# Reading a minibinder's interface with a DUF1902 protein

The surface our binder covers is a largely hydrophobic stretch of helix, strand and loop, with a few charged side chains, on a DUF1902 domain-containing protein from Poribacteria bacterium. The binder has 94 residues and meets this surface mainly through its second helix.

Target sequence: MEVENPKFKRKLFHLDVLIEKQTDCYTAHCLQLDLVTDGDTKADAEAMIVDAISEQITFAIENNLMDHLFQPAPPAEWRKLLYSNHTKKVTLDSEI

Starting binder: NYWKYSLDVLEKEIEKAIDKLEKEGKFDEDAYISLFELVQYIIFRYVIDSFQGKIEKAKKYEDKLKSIKSKAKSIGSKNKDLKVFFKKIIKLIN

The two are predicted to dock like this:
Amino acid sequence: MEVENPKFKRKLFHLDVLIEKQTDCYTAHCLQLDLVTDGDTKADAEAMIVDAISEQITFAIENNLMDHLFQPAPPAEWRKLLYSNHTKKVTLDSEI
Amino acid sequence: NYWKYSLDVLEKEIEKAIDKLEKEGKFDEDAYISLFELVQYIIFRYVIDSFQGKIEKAKKYEDKLKSIKSKAKSIGSKNKDLKVFFKKIIKLIN
């Protein structure tokens, strides 16, 4: 009996956030939107990037700019995602 | 920005990246990153068009993702060196 493949979820944004430790902070970089935030701790950086993502998507919806929302980070950052275990997946409901 | 291509252009770019990886028979990081970004963009368009109620357009993106998934499985079964990388593409689409 063949198990049905997981269905691709409609209306959900599945975003990749690269978290990096810096000398004095943590940075969080959303690779699909090229958004960068920082925080004193990993948790702070994560909270800040979630807020920034929500604000960017809300702005795009309110201003009919959804076609401009995908602004990928430079290839170098995507390379880090291939080889890094310090990433976070962010899922946002499109109903926000 | 430059990724505002029509579906036809996106498909051609994906085929170029896949063909390069398949022809070389080994991992090419630049071709793979290009493919990875293109797949992410198609997923993003699927979500956006679904959110905006553009069901027929979203279906075209969904069909493309299914096609890419099948091709990734085929390449991964034929080439051990590429298998792990195309599994990552399949996981994105799932």
């Amino acid at each position: 009996m063949e198990v049905e493949n997981p269905k691709f979820k409609r209306k959900l944004f599945h975003l990749d956030v690269l978290i990096e430790k810096q000398t004095d902070c943590y940075t969080a970089h959303c690779l699909q939107l090229d958004l960068v935030t920082d925080g004193d701790t990993k948790a702070d950086a994560e909270a800040m990037i979630v807020d920034a993502i929500s604000e960017q998507i809300t702005f795009a919806i309110e201003n009919n700019l959804m076609d401009h929302l995908f602004q990928p980070a430079p290839p170098a950052e995507w390379r880090k995602l291939l080889y890094s275990n310090h990433t976070k997946k962010v899922t946002l409901d499109s109903e926000i | 920005n430059y990724w505002k291509y029509s579906l036809d252009v996106l498909e051609k770019e994906i085929e170029k990246a896949i063909d390069k990886l398949e022809k070389e028979g080994k991992f090419d990081e630049d071709a793979y990153i290009s493919l990875f970004e293109l797949v992410q963009y198609i997923i993003f368009r699927y979500v956006i068009d679904s959110f905006q109620g553009k069901i027929e357009k979203a279906k075209k993106y969904e069909d493309k993702l299914k096609s890419i998934k099948s091709k990734a499985k085929s390449i991964g079964s034929k080439n051990k060196d590429l298998k792990v990388f195309f599994k990552k593409i399949i996981k994105l689409i799932n």

Every structure and outcome here is computed, and none is measured. Each candidate makes one or more swaps in the running best and is compared with it. Residues belong to the binder unless marked as the target's.

## Candidate 1

Q: What happens with F44->L, in helix 2?

A: It ranks far lower. F44 nestles among target F13, L15, Q32, L33, L69 and F70, whereas the leucine variant cannot be placed reliably. Leucine is also hydrophobic, but probably too small to fill this pocket.

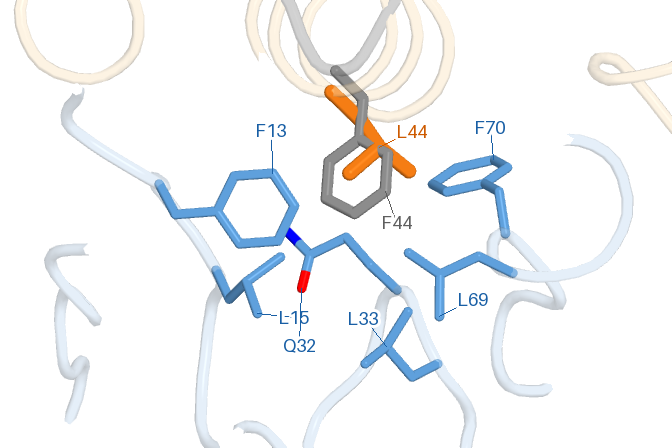
F44->L beside target F13, L15, L33 and F70, with the old side chain gray, the new one orange and target residues blue. Only one of the repeated predictions is pictured each time, with dashes for its possible hydrogen bonds; the description keeps to bonds found in a majority of the models.

## Candidate 2

Q: How does I48->N, a turn further along, fare?

A: Predicted binding is reduced. I48 lies against target F13 and M66, and with asparagine no dependable arrangement emerges. A polar amide is presumably a poor partner for these greasy side chains.

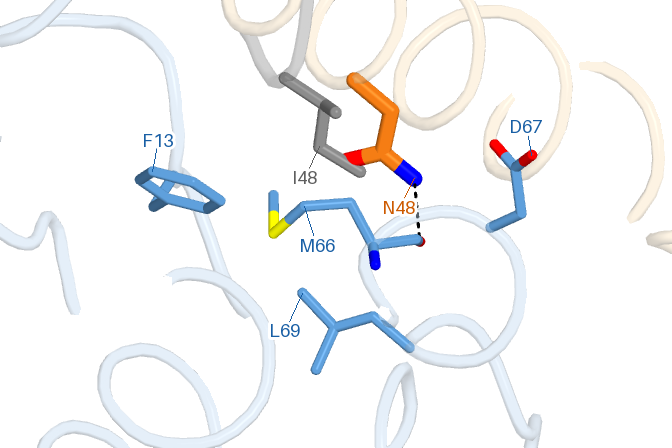
I48->N near target F13 and M66.

## Candidate 3

Q: What about F36->V, also in helix 2?

A: Predicted binding is essentially unchanged. Phenylalanine touches target W78 and L81, while valine reaches only W78, and K88 loses its hydrogen bond to the backbone of target L82. A smaller hydrophobe apparently suffices here.

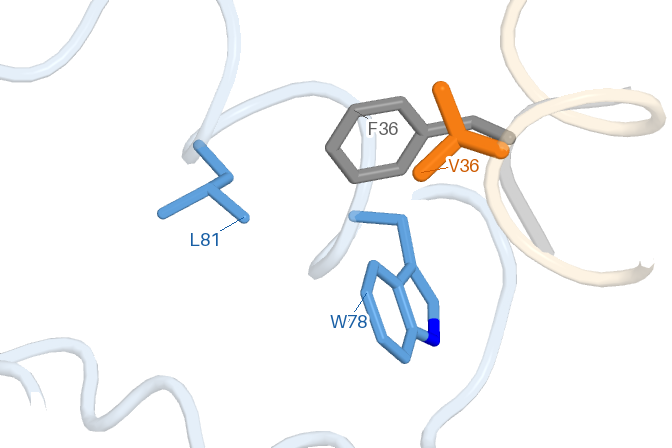
F36->V with target W78 and L81.

## Candidate 4

Q: What does L92->T do in helix 4?

A: It ranks far higher and becomes the running best. Either side chain only grazes target K89. Elsewhere, F27 gains target L82 as I33 loses it, Q40 moves its hydrogen bond from target D16 to Q32, and N1 loses its bond to target Q71. These changes do not clearly explain so large a gain.

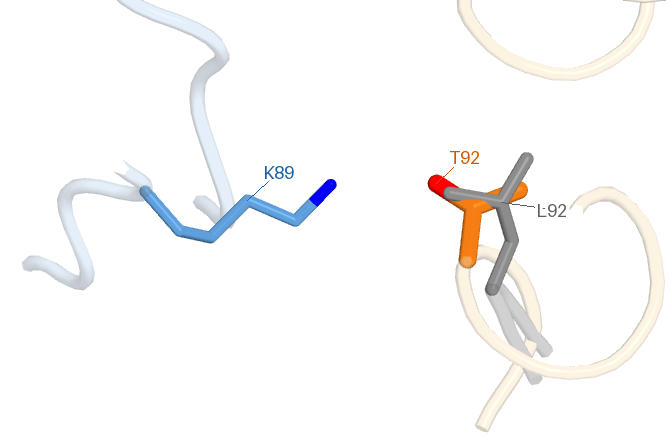
L92->T beside target K89.

## Candidate 5

Q: Where does K4->R + K91->E, in the opening loop and helix 4, leave us?

A: It scores about level with the running best. Neither position holds a lasting contact with the target before or after, which may be why even a charge reversal passes unnoticed.

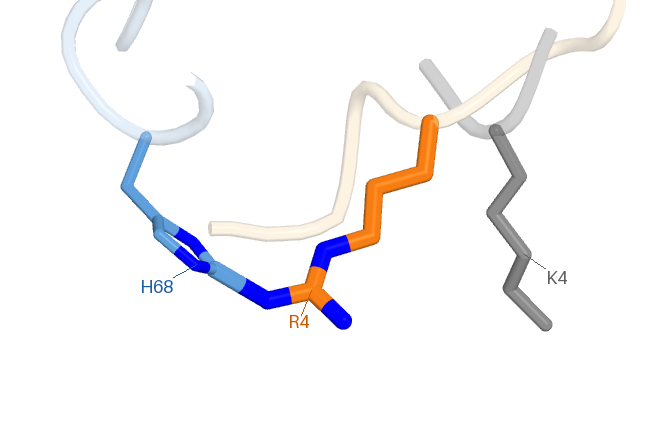
K4->R with target H68.

## Candidate 6

Q: How does helix 2 take E37->F + I48->W?

A: The pair comes out far behind in the prediction. E37 only brushes the target, whereas F37 rests on target F70 and P72. W48 keeps target M66, but V47 loses target K11. One or both rings may be too bulky, though the contacts do not show this.

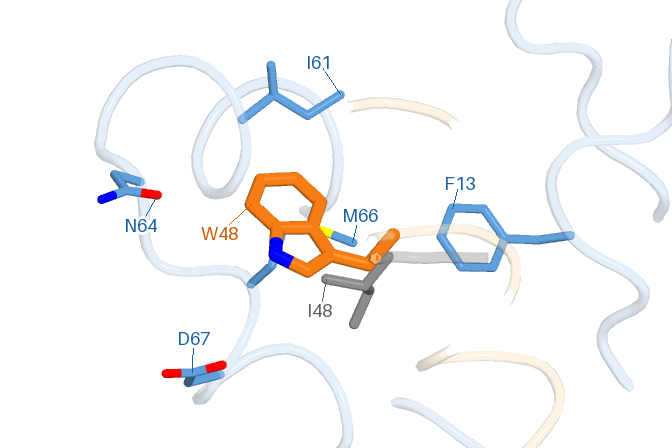
I48->W among target F13, I61, M66 and D67.

## Candidate 7

Q: What comes of L65->A + K91->E, in helices 3 and 4?

A: The combination is predicted to be tolerated, without gain. The binder shifts, and both positions, previously free, now meet the target: A65 touches target F8, and E91 forms a backbone hydrogen bond with target K7. Losses around target L82 and Y83 may offset the new contacts.

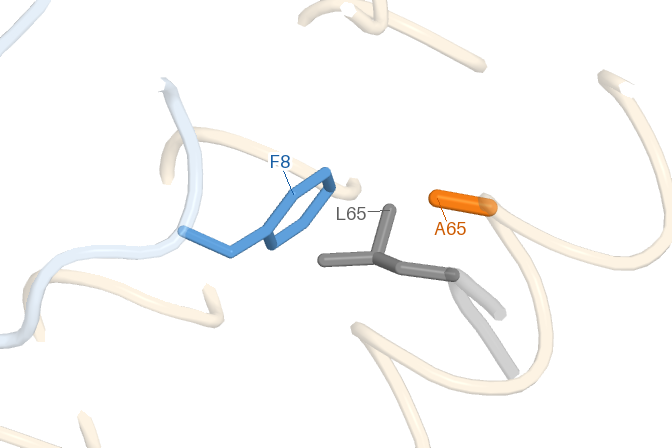
L65->A beside target F8.

## Candidate 8

Q: What if helix 2 receives F36->R + Y41->R + Y46->F + F51->Q?

A: This ranks far lower. F36 had covered target W78, Y41 target F70, and F51 target I61 and I96, while Y46 had no regular partner. Now no trustworthy complex is predicted. Putting charged or polar groups on those hydrophobic patches is a plausible cause, but no swap can be singled out.

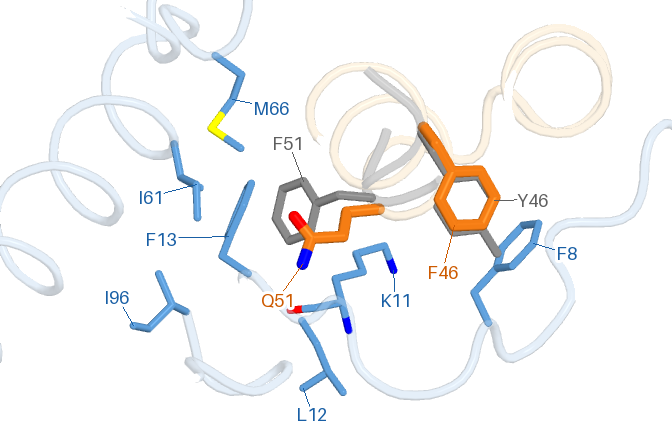
F51->Q and Y46->F, laid onto the earlier design's pose, near target F8, F13, I61 and I96.

## Candidate 9

Q: And I43->K, in the middle of helix 2?

A: It scores below the running best. I43 makes no consistent target contact, and lysine merely skims target H14. D49 also ends up near target D67, an unfavorable pairing of negative charges. That, or poorer packing within the binder, might account for the drop.

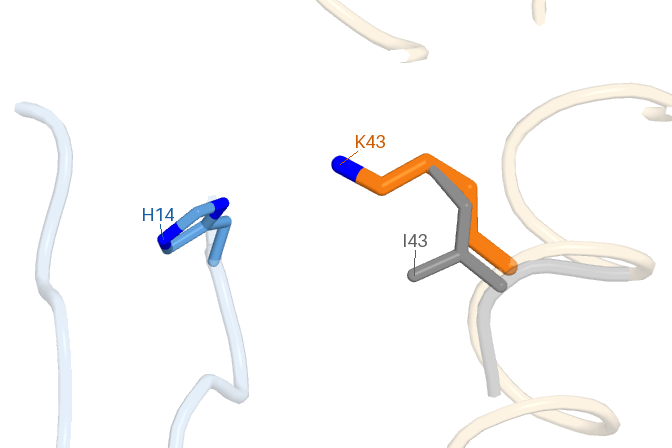
I43->K beside target H14.

## Candidate 10

Q: What follows from E29->Q + F51->A, at opposite ends of helix 2?

A: Predicted binding stays about the same. Q29 gives up the salt bridge to target R79, but still touches it and keeps the hydrogen bond to target Y83. A51 loses the packing on target I61 and I96, while S50 picks up target K11. Neither the salt bridge nor the ring seems essential in this setting.

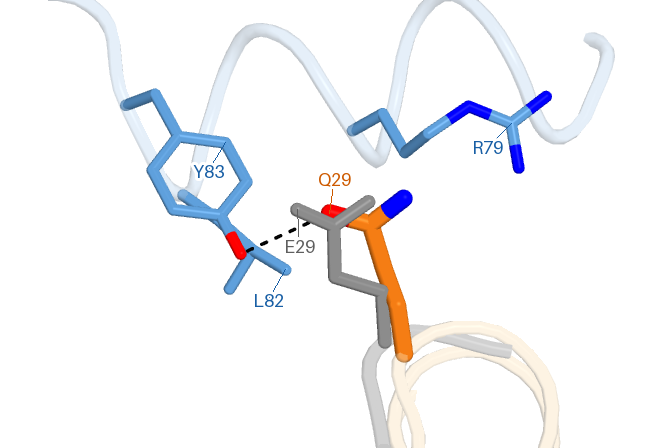
E29->Q with target R79, L82 and Y83.

## Candidate 11

Q: How does F51->Y + K91->E compare?

A: It comes out ahead in the prediction, and both swaps are carried forward. Y51 keeps target I61 and trades target I96 for M66, while position 91 remains clear of the target. Tyrosine offers a ring for packing and a hydroxyl that tolerates water. It is the likelier contributor, since earlier pairs containing K91->E changed little, but it is not tested alone.

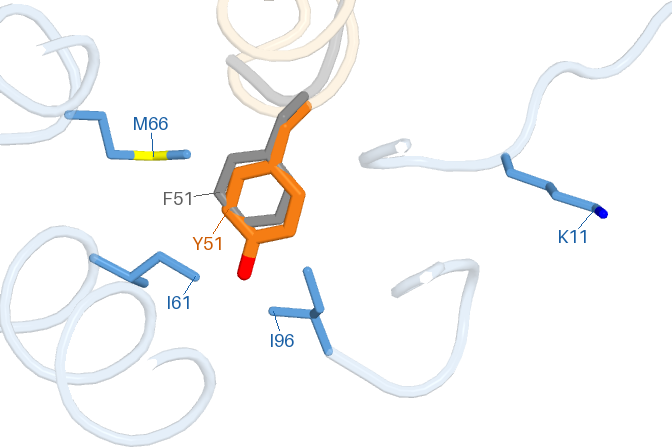
F51->Y with target I61, M66 and I96.

## Candidate 12

Q: What is the verdict on F44->A + Y51->F + F85->I + I93->V, across helices 2 and 4?

A: The set is predicted to be highly damaging. A44 retains only target F70 from the pocket that phenylalanine filled. F51 keeps the tyrosine's partners and adds target L12, I85 loses target L82, and position 93 stays out of contact. The emptied pocket is the main suspect, consistent with candidate 1.

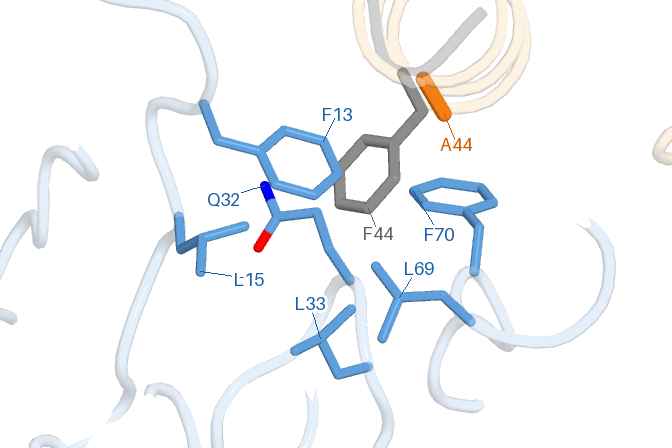
F44->A among target F13, L15, L33, L69 and F70.

## Candidate 13

Q: How about Y32->F + Y41->S + I48->V + Y61->F, in helices 2 and 3?

A: It scores far below the running best. Positions 32, 41 and 48 still touch target L82, F70 and M66 respectively, and position 61 remains unengaged. However, serine and valine offer less surface than the residues they replace, and R45 loses its salt bridge to target D67. These costs may add up.

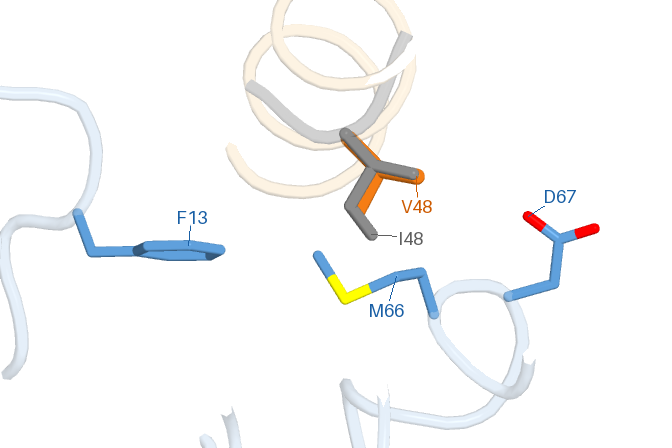
I48->V near target F13, M66 and D67.

## Candidate 14

Q: Where does Y51->A + K69->L, in helices 2 and 3, land?

A: It ranks lower. Alanine abandons target I61 and M66 and only grazes target S94. New contacts, from the formerly free position 69 to target V3 and from Y46 to target F8, do not compensate. Alanine is tolerated in candidate 10, so the loss may reflect an advantage particular to tyrosine, or a cost of K69->L.

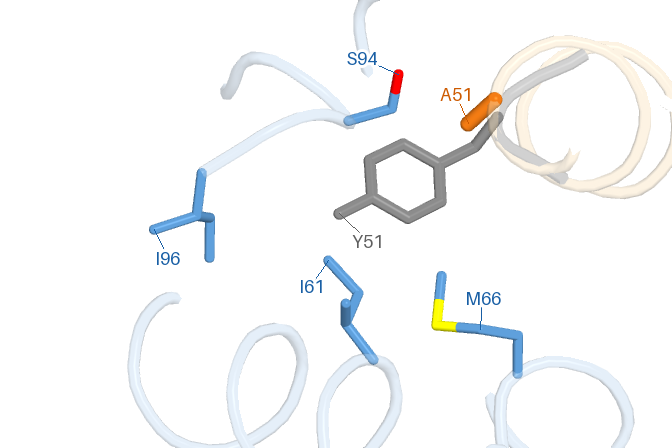
Y51->A with target I61, M66 and S94.

## Candidate 15

Q: What results from W3->N + R45->Y + V47->L + F85->L, spread over the opening loop and helices 2 and 4?

A: Predicted binding is reduced. Position 3 lets go of target H68, and uncharged Y45 cannot keep the salt bridge to target D67. L47 holds target F13 but loses target L12, and L85 only brushes target L82. Every site gives something up, so the blame cannot be assigned.

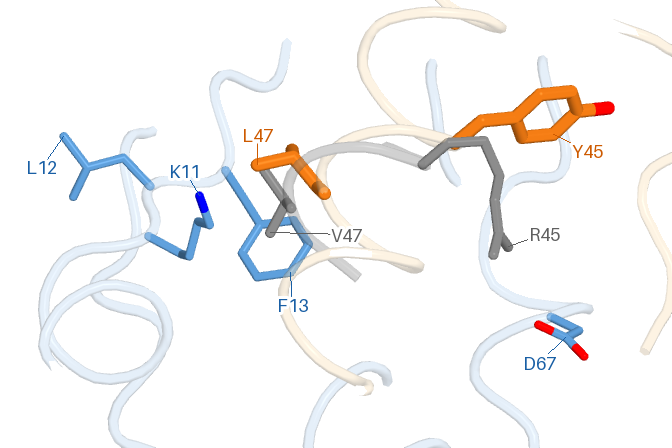
V47->L and R45->Y near target L12, F13 and D67.

## Candidate 16

Q: What do we get from D8->E + I33->V + E37->M + I42->Y, in helices 1 and 2?

A: Predicted binding is improved, making this the running best. M37 gives up glutamate's hydrogen bond to target W78 but packs against target P72, P75 and W78. V33 keeps target P75 and R79, positions 8 and 42 stay off the target, and W3 takes over target F70 and P72 from Y2. Flexible, nonpolar methionine plausibly suits the proline and tryptophan rings, though the credit belongs to the set.

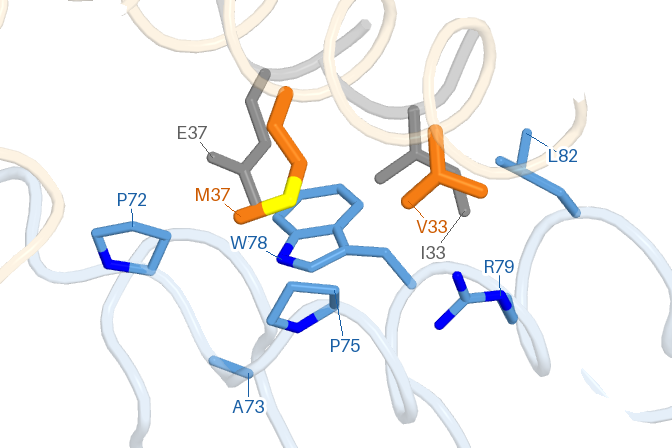
E37->M and I33->V with target P72, P75, W78 and R79.

## Candidate 17

Q: What is the effect of K88->L, in helix 4?

A: It ranks about the same. Lysine leans on target L82 but sits near the positive charge of target K89. Leucine removes that repulsion yet hardly reaches target L82, so the effects may cancel.

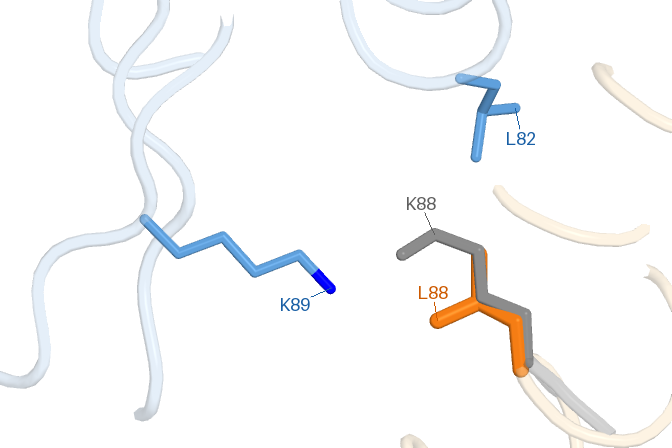
K88->L with target L82 and K89.

## Candidate 18

Q: How does F44->W + F85->L, in helices 2 and 4, turn out?

A: The pair is predicted to be tolerated, but is not kept. W44 reaches the same pocket residues as phenylalanine, and L85 preserves the contact with target Y83. The pocket seems to have room for a larger aromatic ring.

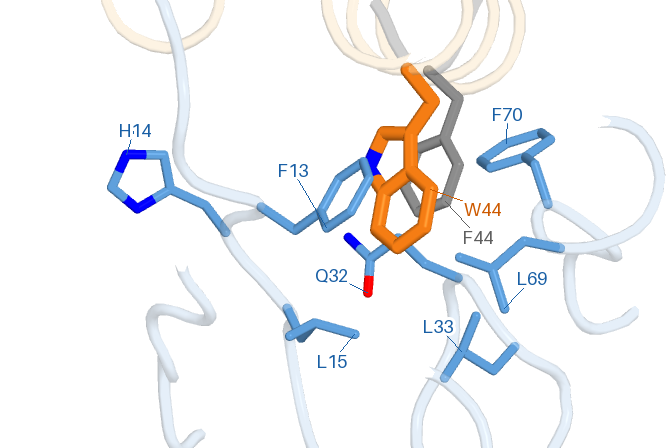
F44->W among target F13, L15, L33, L69 and F70.

## Candidate 19

Q: What happens with Y41->K + F44->D + R45->S + G53->T, in helix 2 and the following loop?

A: It falls far behind in the prediction, and the binder shifts. K41 leaves target F70, D44 keeps only that residue from its pocket, and S45 loses the salt bridge to target D67. Position 53 touches nothing consistently either way. A carboxylate is probably ill-suited to the hydrophobic pocket, although the neighboring losses may matter too.

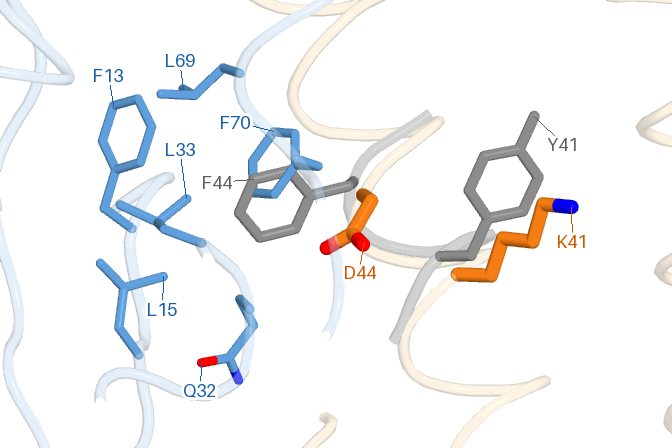
F44->D and Y41->K near target F13, L33, L69 and F70.

## The overall best

Candidate 16 is the overall best, ranking far higher than the start with a confidently predicted interface. It carries D8->E + I33->V + E37->M + I42->Y + F51->Y + K91->E + L92->T.

Final binder: NYWKYSLEVLEKEIEKAIDKLEKEGKFDEDAYVSLFMLVQYYIFRYVIDSYQGKIEKAKKYEDKLKSIKSKAKSIGSKNKDLKVFFKKIIETIN

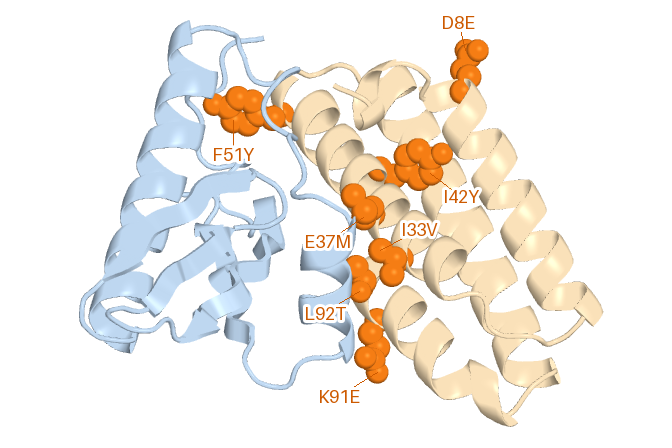
The final complex, with the target pale blue, the binder pale orange and side chains that differ from the start as orange spheres.

## What this target wants

The predictions favor a hydrophobic face on helix 2, centered on phenylalanine or tryptophan at 44, in the pocket lined by target F13, L15, Q32, L33, L69 and F70. They favor isoleucine at 48 against target F13 and M66. With less certainty, because the swaps come in groups, they favor tyrosine at 41 over target F70, tyrosine at 51 by target I61 and M66, methionine at 37 by target P72, P75 and W78, and arginine at 45 opposite target D67.

Position 36 accepts a large or small hydrophobe, while the charges at 29 and 88 appear dispensable. Threonine is strongly preferred to leucine at 92, for reasons the contacts leave open.

The changes to avoid, by these predictions, are a smaller or charged residue at 44, asparagine at 48, lysine at 43, and several polar replacements at once along the hydrophobic face.